# Side-chain replacements in a minibinder against 6-carboxy-5,6,7,8-tetrahydropterin synthase

The target is 6-carboxy-5,6,7,8-tetrahydropterin synthase from Gemmatimonadota.

Target sequence: MFLLNVKASYDSAHFLRNYKGKCENLHGHHYVVEAGLAFEDVGEGGMAFDFGDAKRHLRAIANELDHRNINDIPPFTELEPSAENQARWIFQQMQARLGAEGQNLVYVKVWETPNQWAQYSPKPTW

Starting binder: GIERVEIDAKKGSMIFEVDGKKVQMDFADPDMSEKSFLEYLLNMGSDKGRSIEGGAESVANMAKSQLKLSDEEFAELKKKIAERLKELEKLQ

Modelled complex:
Amino acid sequence: MFLLNVKASYDSAHFLRNYKGKCENLHGHHYVVEAGLAFEDVGEGGMAFDFGDAKRHLRAIANELDHRNINDIPPFTELEPSAENQARWIFQQMQARLGAEGQNLVYVKVWETPNQWAQYSPKPTW
Amino acid sequence: GIERVEIDAKKGSMIFEVDGKKVQMDFADPDMSEKSFLEYLLNMGSDKGRSIEGGAESVANMAKSQLKLSDEEFAELKKKIAERLKELEKLQ
């Protein structure tokens, strides 16, 4: 069993609509997002999956959020753009982009700062 | 016009005031030192490495929809943020 991890970053702001006391303030972050893919074995060329392909897909998703207020981007026009909801949404986007290897995606982790993160896995890895 | 651009490195926050509208932006890790906060801002746009211009552009873009900026106001906001980042860098 092999676990592959790729990461990308994006710079975004948001506000939480239901968070009392700070709904008028923006929260800016240099986000780092990680995606983990699990494979039972290596394939042709001794690789379980091409890191370049995984990184390219994750980078494309990050670019949709980069340099923006996430509250302006569906589904976050309605859904709170918390790190938890971003991790789940990015998982869903990454899974779709991976096609057949989407079944190998096991987690997405979003770091709001170097010290705090939220992770989504449809099956808990804990 | 741009009436106020303040960066409070101790609090890790910024205040922008444009055309009478005030926006506060918090970069919420209270455990960052002032030096670490500056580096956090300068590494925004991080695929290209550390830059004042990259940091200023990222911050201005993040605030853009809340401030309803004209193209001229956006360019001026970026310039003023870059000036404040330069001032903070000199204090290091």
């Amino acid at each position: 069993m092999f676990l592959l991890n790729v990461k990308a970053s994006y710079d975004s702001a948001h506000f939480l609509r239901n968070y009392k006391g700070k709904c008028e303030n923006l929260h800016g972050h240099h986000y780092v997002v990680e995606a983990g893919l699990a494979f039972e074995d290596v394939g042709e060329g001794g690789m379980a999956f091409d890191f370049g392909d995984a990184k390219r897909h994750l980078r494309a998703i990050a670019n949709e959020l980069d340099h923006r207020n996430i509250n302006d981007i569906p589904p976050f026009t309605e859904l709170e753009p918390s790190a938890e909801n971003q991790a789940r949404w990015i998982f869903q986007q990454m899974q779709a982009r991976l096609g057949a290897e989407g079944q190998n995606l096991v987690y997405v982790k979003v770091w709001e700062t170097p010290n705090q993160w939220a992770q989504y896995s449809p099956k808990p890895t804990w | 016009g741009i009436e106020r651009v303040e960066i409070d490195a101790k609090k890790g926050s910024m205040i922008f005031e444009v055309d009478g509208k005030k926006v506060q932006m918090d970069f919420a890790d209270p455990d960052m030192s002032e030096k670490s906060f500056l580096e956090y801002l300068l590494n925004m746009g991080s695929d290209k490495g550390r830059s004042i211009e990259g940091g200023a552009e990222s911050v201005a873009n993040m605030a853009k929809s809340q401030l309803k900026l004209s193209d001229e106001e956006f360019a001026e906001l970026k310039k003023k943020i870059a000036e404040r980042l330069k001032e903070l860098e000199k204090l290091q």

All structures and binding outcomes here come from computational prediction, not from measurement.

## 1. F27→G

The starting binder is the first reference for comparison. Its F27, on strand 3, rests against target G28. Replacing it with glycine is predicted to impair binding severely, and the variant has no reliable bound structure. A target glycine leaves room for a neighboring ring, so removing the ring probably leaves a gap and may also loosen the binder's strand.

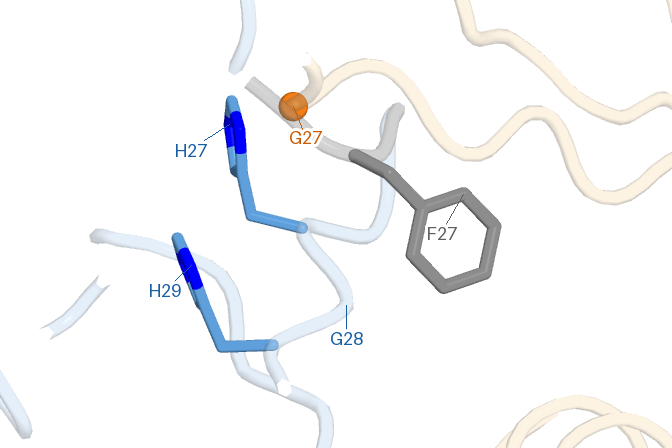
F27→G overlaid on the reference pose near target H27, G28 and H29, with the old side chain gray, the new one orange and target residues blue. Only one of the repeated predictions is pictured each time, with dashes for its possible hydrogen bonds; the text follows the consensus of the predictions, so the two can differ.

## 2. D26→L/N61→M

Binder D26, on strand 3, forms backbone hydrogen bonds with target L26 and G28, while N61, on helix 2, lies against target H67. Replacing both is predicted to leave binding essentially unchanged, and the reference stays.

The leucine keeps the backbone bonds, and the methionine only grazes H67. Binder Y40 and M44 gain hydrogen bonds to target D11 and H67, respectively, while binder D29 loses its bonds to target T113 and N115. These shifts may offset one another.

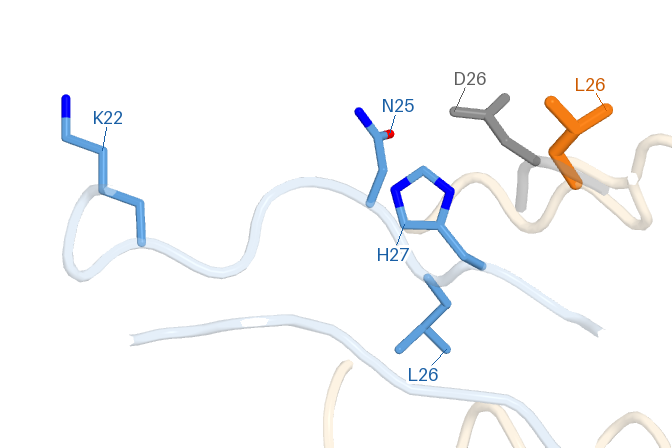
D26→L beside target K22, N25, L26 and H27.

## 3. A28→Q/M62→W

Binder A28, in the loop after strand 3, brushes target T113. M62 extends from helix 2 onto target D11, S12 and A13. Together, the replacements are predicted to diminish binding greatly, and no dependable complex emerges. Tryptophan may be too bulky for the methionine's space, though the glutamine could also contribute.

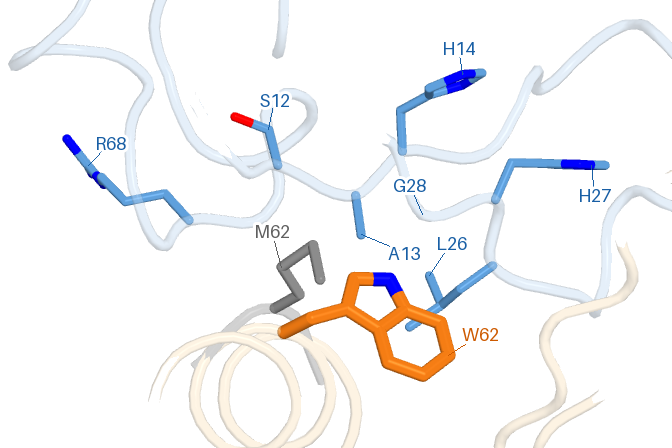
M62→W overlaid on the reference pose among target S12, A13, H14, L26, H27, G28 and R68.

## 4. F27→N/M44→R

This variant replaces the binder ring lying on target G28, along with M44 of helix 1, which contacts target D11 and H30. It is predicted to impair binding sharply, and its placement on the target is uncertain. Loss of the ring could suffice, as in variant 1, so whether arginine suits the neighborhood of D11 remains open.

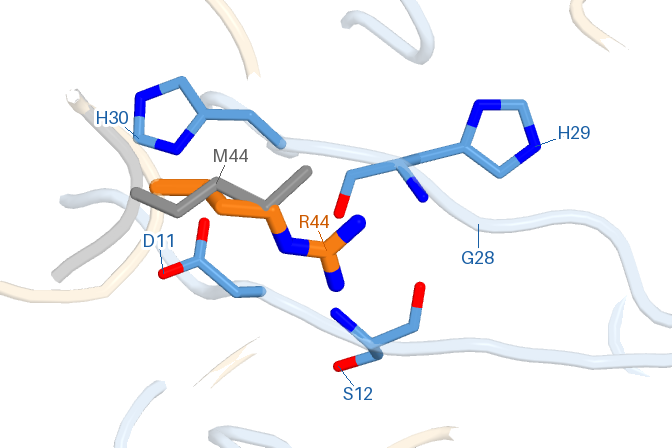
M44→R overlaid on the reference pose near target D11, S12, G28, H29 and H30.

## 5. Q24→L/M62→K

On strand 3, binder Q24 touches target N25 and pairs with the backbone of target L26. Binder M62 covers target D11 through A13. The combination is predicted to diminish binding drastically, with no trustworthy pose. Burying a charge in place of methionine is a plausible cause, but the leucine's effect is not isolated.

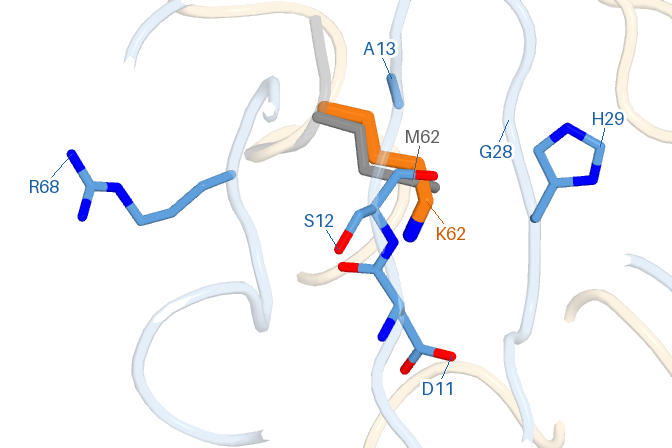
M62→K overlaid on the reference pose among target D11, S12, A13, G28, H29 and R68.

## 6. M62→Y/A63→F

Both positions lie on binder helix 2, where M62 meets target D11 through A13 and A63 skims target L26. Placing rings at both is predicted to impair binding heavily. The complex cannot be modelled with confidence, possibly because adjacent bulky residues crowd the helix against the target or the binder's own strand.

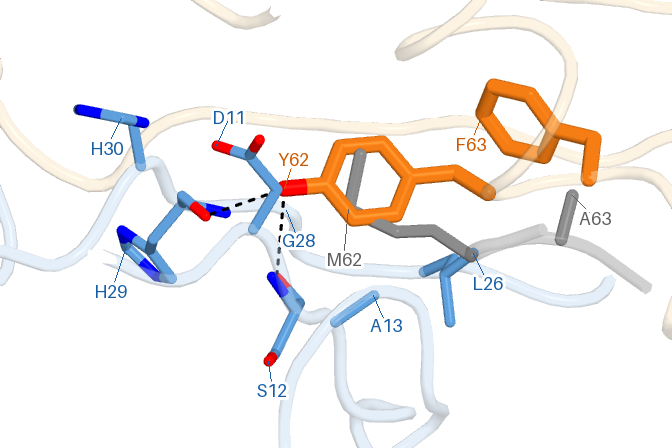
M62→Y/A63→F near target D11, S12, A13, L26, G28, H29 and H30.

## 7. M25→L

Binder M25, in the middle of strand 3, sits against target L26. Leucine here is predicted to improve binding, and this variant becomes the reference.

The contact with L26 persists, and binder M62 now also reaches target G28. Leucine is similarly hydrophobic but shorter and less flexible, which may let strand and helix settle more snugly on the target.

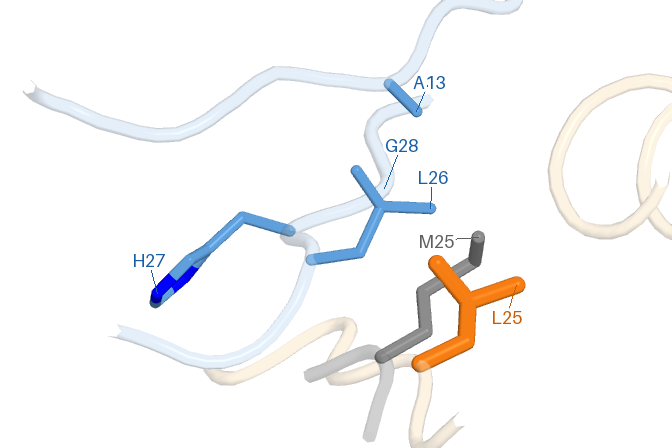
M25→L near target A13, L26, H27 and G28.

## 8. Y40→N/S58→K

From helix 1, binder Y40 contacts target H29, H30 and P114 and hydrogen-bonds to the backbones of target H30 and E112. Binder S58, on helix 2, hydrogen-bonds to target D11 and H67. Replacing the two is predicted to diminish binding substantially.

The binder shifts, the asparagine makes no lasting target contact, and the lysine lies against H67 without forming a salt bridge to D11. Binder M44 also leaves target H30. Losing the tyrosine's reach and the lysine's added bulk may both matter.

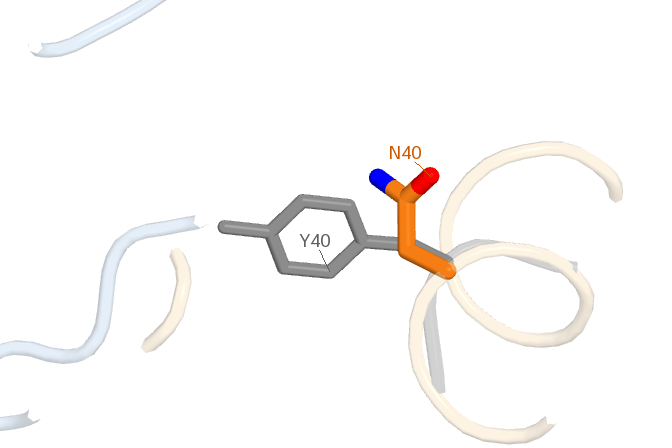
Y40→N with the reference binder overlaid on the variant's pose, and no target residue close enough to be drawn.

## 9. S65→Y

In the reference, binder S65 on helix 2 makes only glancing contact with target L26 and N69. Tyrosine is predicted to impair binding. The ring merely brushes target H67 and R68, and binder M62 loses its contact with target G28, suggesting that the extra bulk disturbs the helix without finding a pocket.

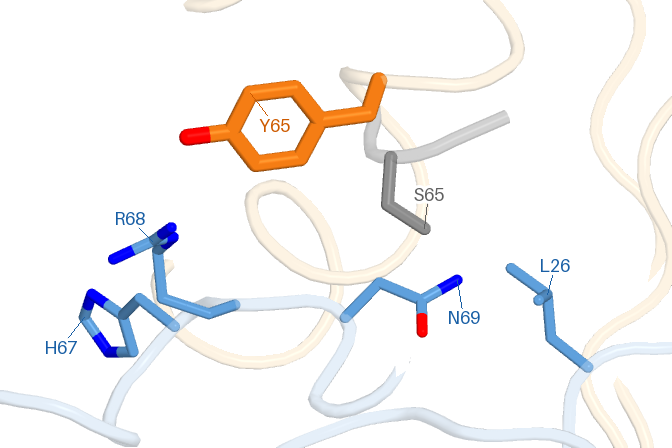
S65→Y near target L26, H67, R68 and N69.

## 10. F27→Y

This replacement adds a hydroxyl to the binder ring that rests on target G28. It is predicted to diminish binding greatly. The ring still contacts G28, so the contacts do not explain the result. One possibility is that the site has neither room nor a partner for the hydroxyl.

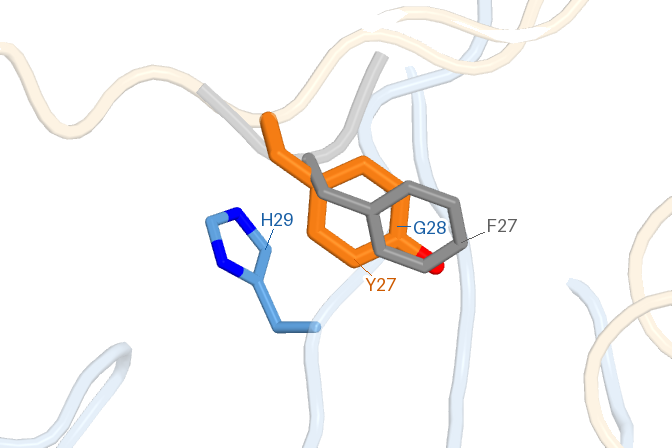
F27→Y beside target G28 and H29.

## 11. D26→L/S58→A

Binder D26 now hydrogen-bonds to target N25 as well as pairing with the backbone of target L26 and G28. Binder S58 hydrogen-bonds to target D11 and H67. The two replacements are predicted to boost binding, and both enter the reference.

The pose shifts but keeps the backbone pairing, and the alanine rests on H67. Binder Y40 gains a hydrogen bond to D11, and M44 gains a backbone bond to H67, while D29 releases target T113 and N115. A similar exchange accompanies D26→L in variant 2 without a net gain. The small alanine may accommodate this arrangement better, although the references also differ at position 25.

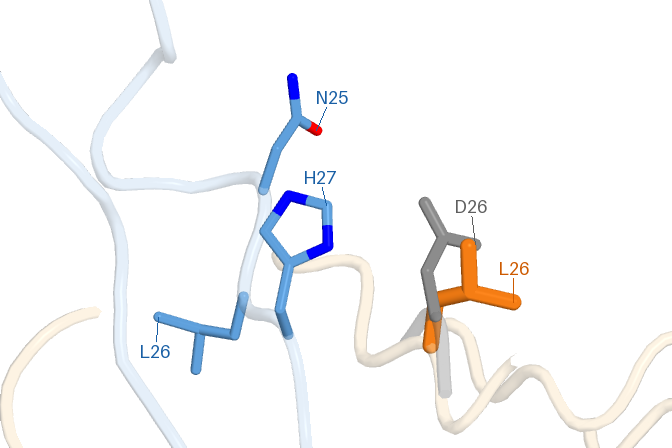
D26→L beside target N25, L26 and H27.

## 12. A58→V/M62→F

Binder A58 touches target H67, and M62 now spans target D11, S12, A13, H67 and R68. Enlarging both side chains is predicted to impair binding. Their target partners are unchanged, so the cause is unclear. Branched valine is less suited to a helix, and a rigid ring may fit less well than flexible methionine.

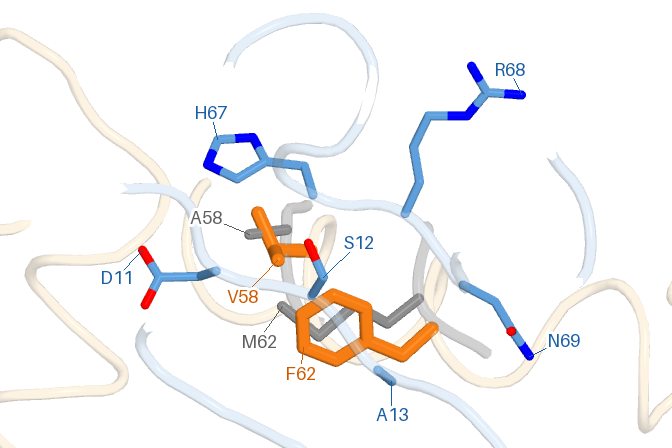
A58→V/M62→F near target D11, S12, A13, H67, R68 and N69.

## 13. V23→L/S46→E

Binder V23, on strand 3, contacts target E24 and L26, whereas S46, in the loop after helix 1, has no persistent target partner. This pair is predicted to diminish binding markedly.

The leucine retains only L26, and the glutamate grazes target S9. The binder moves, losing the hydrogen bonds from Y40 to target D11 and from M44 to target H67. Either replacement could drive that displacement.

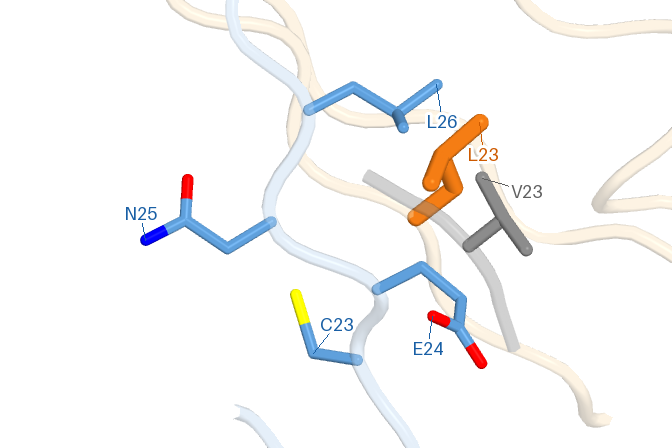
V23→L beside target C23, E24, N25 and L26.

## 14. F27→Y/Y40→F

Here a hydroxyl is added to binder F27, which contacts target G28 and H29, and removed from binder Y40, which hydrogen-bonds to target D11 and touches H30. The swap is predicted to impair binding severely, leaving no credible pose. Phenylalanine cannot supply the bond to D11, but F27→Y alone is already very costly in variant 10.

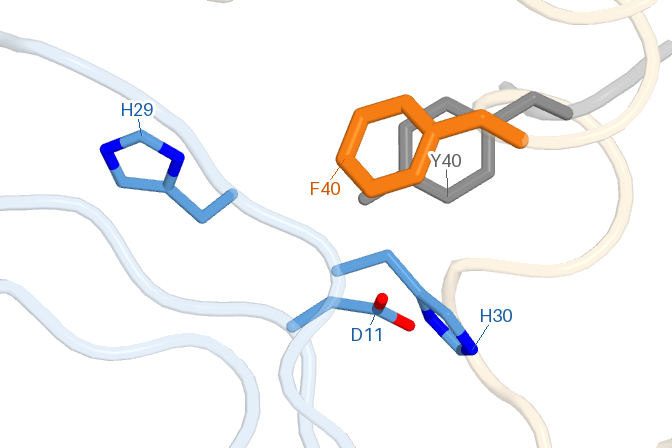
Y40→F near target D11, H29 and H30.

## 15. Q24→E/L26→Q

Both binder positions engage the target through the backbone of strand 3: Q24 with target E24 and L26, and L26 with target L26 and G28. The replacements are predicted to improve binding, and the variant becomes the reference.

The backbone bonds remain, and no new contact accounts for the gain. Polar side chains may suit this face of the strand, but neither replacement can be credited separately.

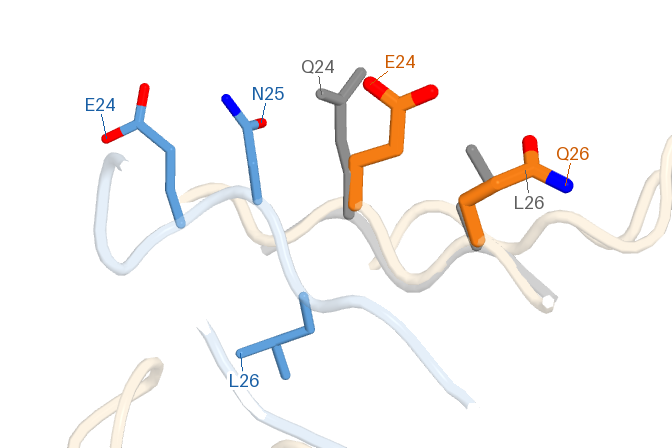
Q24→E/L26→Q beside target E24, N25 and L26.

## 16. L25→P/A28→S

Binder L25 lies against target L26, and binder A28 now pairs with the backbone of target G28. Replacing them is predicted to diminish binding profoundly, and the bound arrangement becomes unreliable. Proline lacks a backbone NH and distorts strands, making it the likelier cause, though the serine is not tested alone.

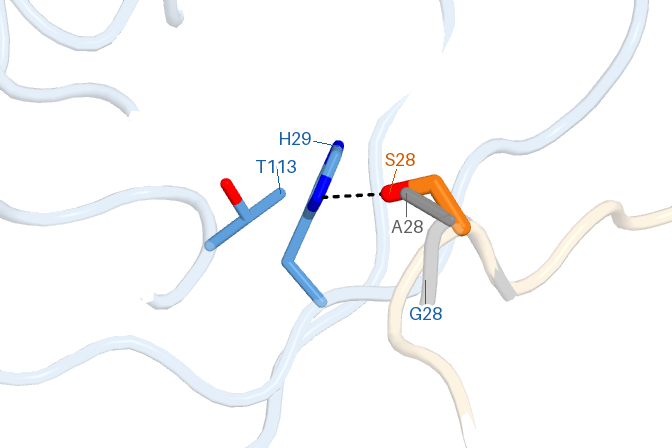
A28→S near target G28, H29 and T113.

## 17. N61→Y

Binder N61 hydrogen-bonds to the backbone of target H67 in the reference. With tyrosine in its place, the change is predicted to impair binding. The ring only skims H67, while binder M62 loses target R68 and binder Q66 loses target C23. A compact amide probably fits this backbone site better than a large ring.

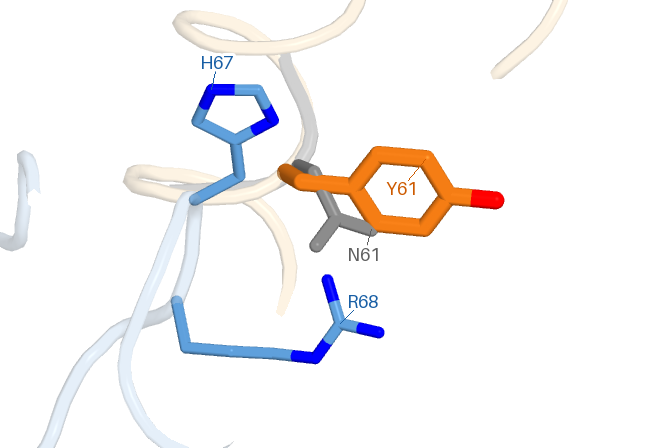
N61→Y beside target H67 and R68.

## 18. K22→Y

Binder K22, on strand 3, makes only slight contact with target E24. Tyrosine here is predicted to diminish binding dramatically.

It finds no stable target partner, and the pose shifts. Binder L25 and Q26 gain contact with target H27, but binder E24 loses its backbone bonds to target E24 and L26. The lysine's charge may help hold this end of the strand near the target's glutamate.

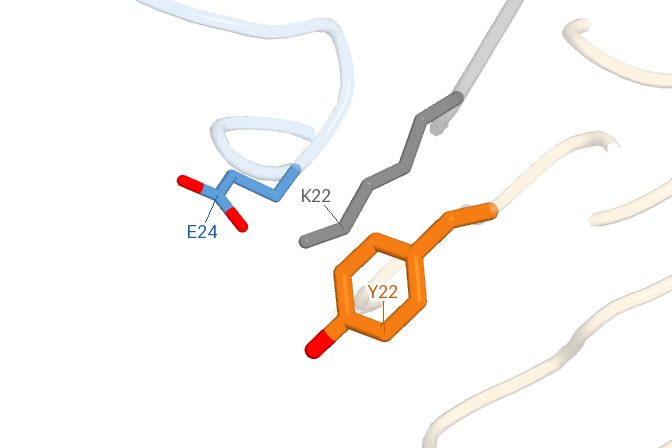
K22→Y near target E24.

## 19. Q26→L/M32→H

Binder Q26 pairs with the backbone of target L26 and G28, and loop residue M32 has no sustained target contact. The combination is predicted to impair binding.

The pairing survives and the histidine stays unengaged, but binder N61 loses its bond to target H67 and binder Q66 leaves target C23. This fits a preference for glutamine over leucine at position 26, although an indirect effect of the histidine is possible.

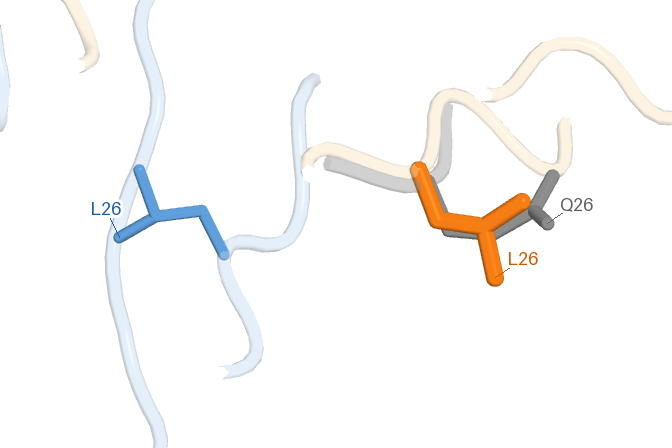
Q26→L beside target L26.

## Best design

Variant 15 is the best overall. It carries Q24→E/M25→L/D26→Q/S58→A relative to the starting binder, is predicted to improve binding greatly over it, and has a confidently modelled interface.

Final binder: GIERVEIDAKKGSMIFEVDGKKVELQFADPDMSEKSFLEYLLNMGSDKGRSIEGGAEAVANMAKSQLKLSDEEFAELKKKIAERLKELEKLQ

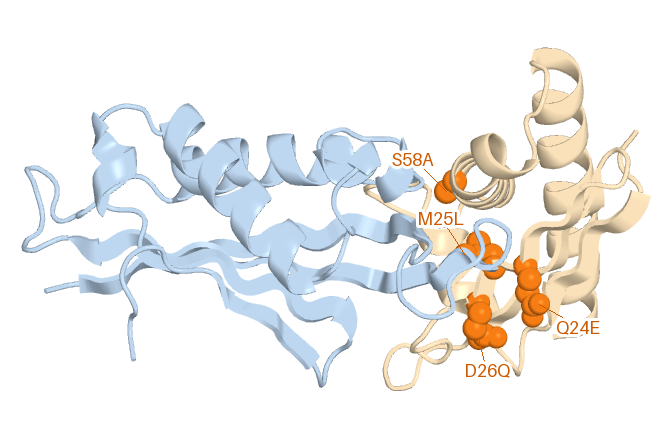
The final complex, with the target pale blue, the binder pale orange and side chains that differ from the start as orange spheres.

## What the predictions favor

The predictions favor an unbroken binder strand whose positions 24, 26 and 28 pair with the backbone of target E24, L26 and G28. Along it, they prefer valine at 23 and leucine at 25 against target L26, phenylalanine at 27 over target G28, and the polar pair of glutamate at 24 and glutamine at 26. Lysine at 22 is worth keeping despite its slight contact.

On the helices, the favored arrangement has binder Y40 hydrogen-bonded to target D11, M44 bridging target D11 and H67, a small alanine at 58, and N61 bonded to the backbone of H67. Flexible, hydrophobic M62 covers target D11 through A13, H67 and R68. Binder S65 bonds to target D72, and binder Q66 rests on target F15, C23 and L26.

The clearest replacements to avoid are glycine or tyrosine at binder position 27 and tyrosine at 22, 61 or 65. The predictions also disfavor proline within the strand and rings or a positive charge at 62, though that evidence comes only from paired replacements.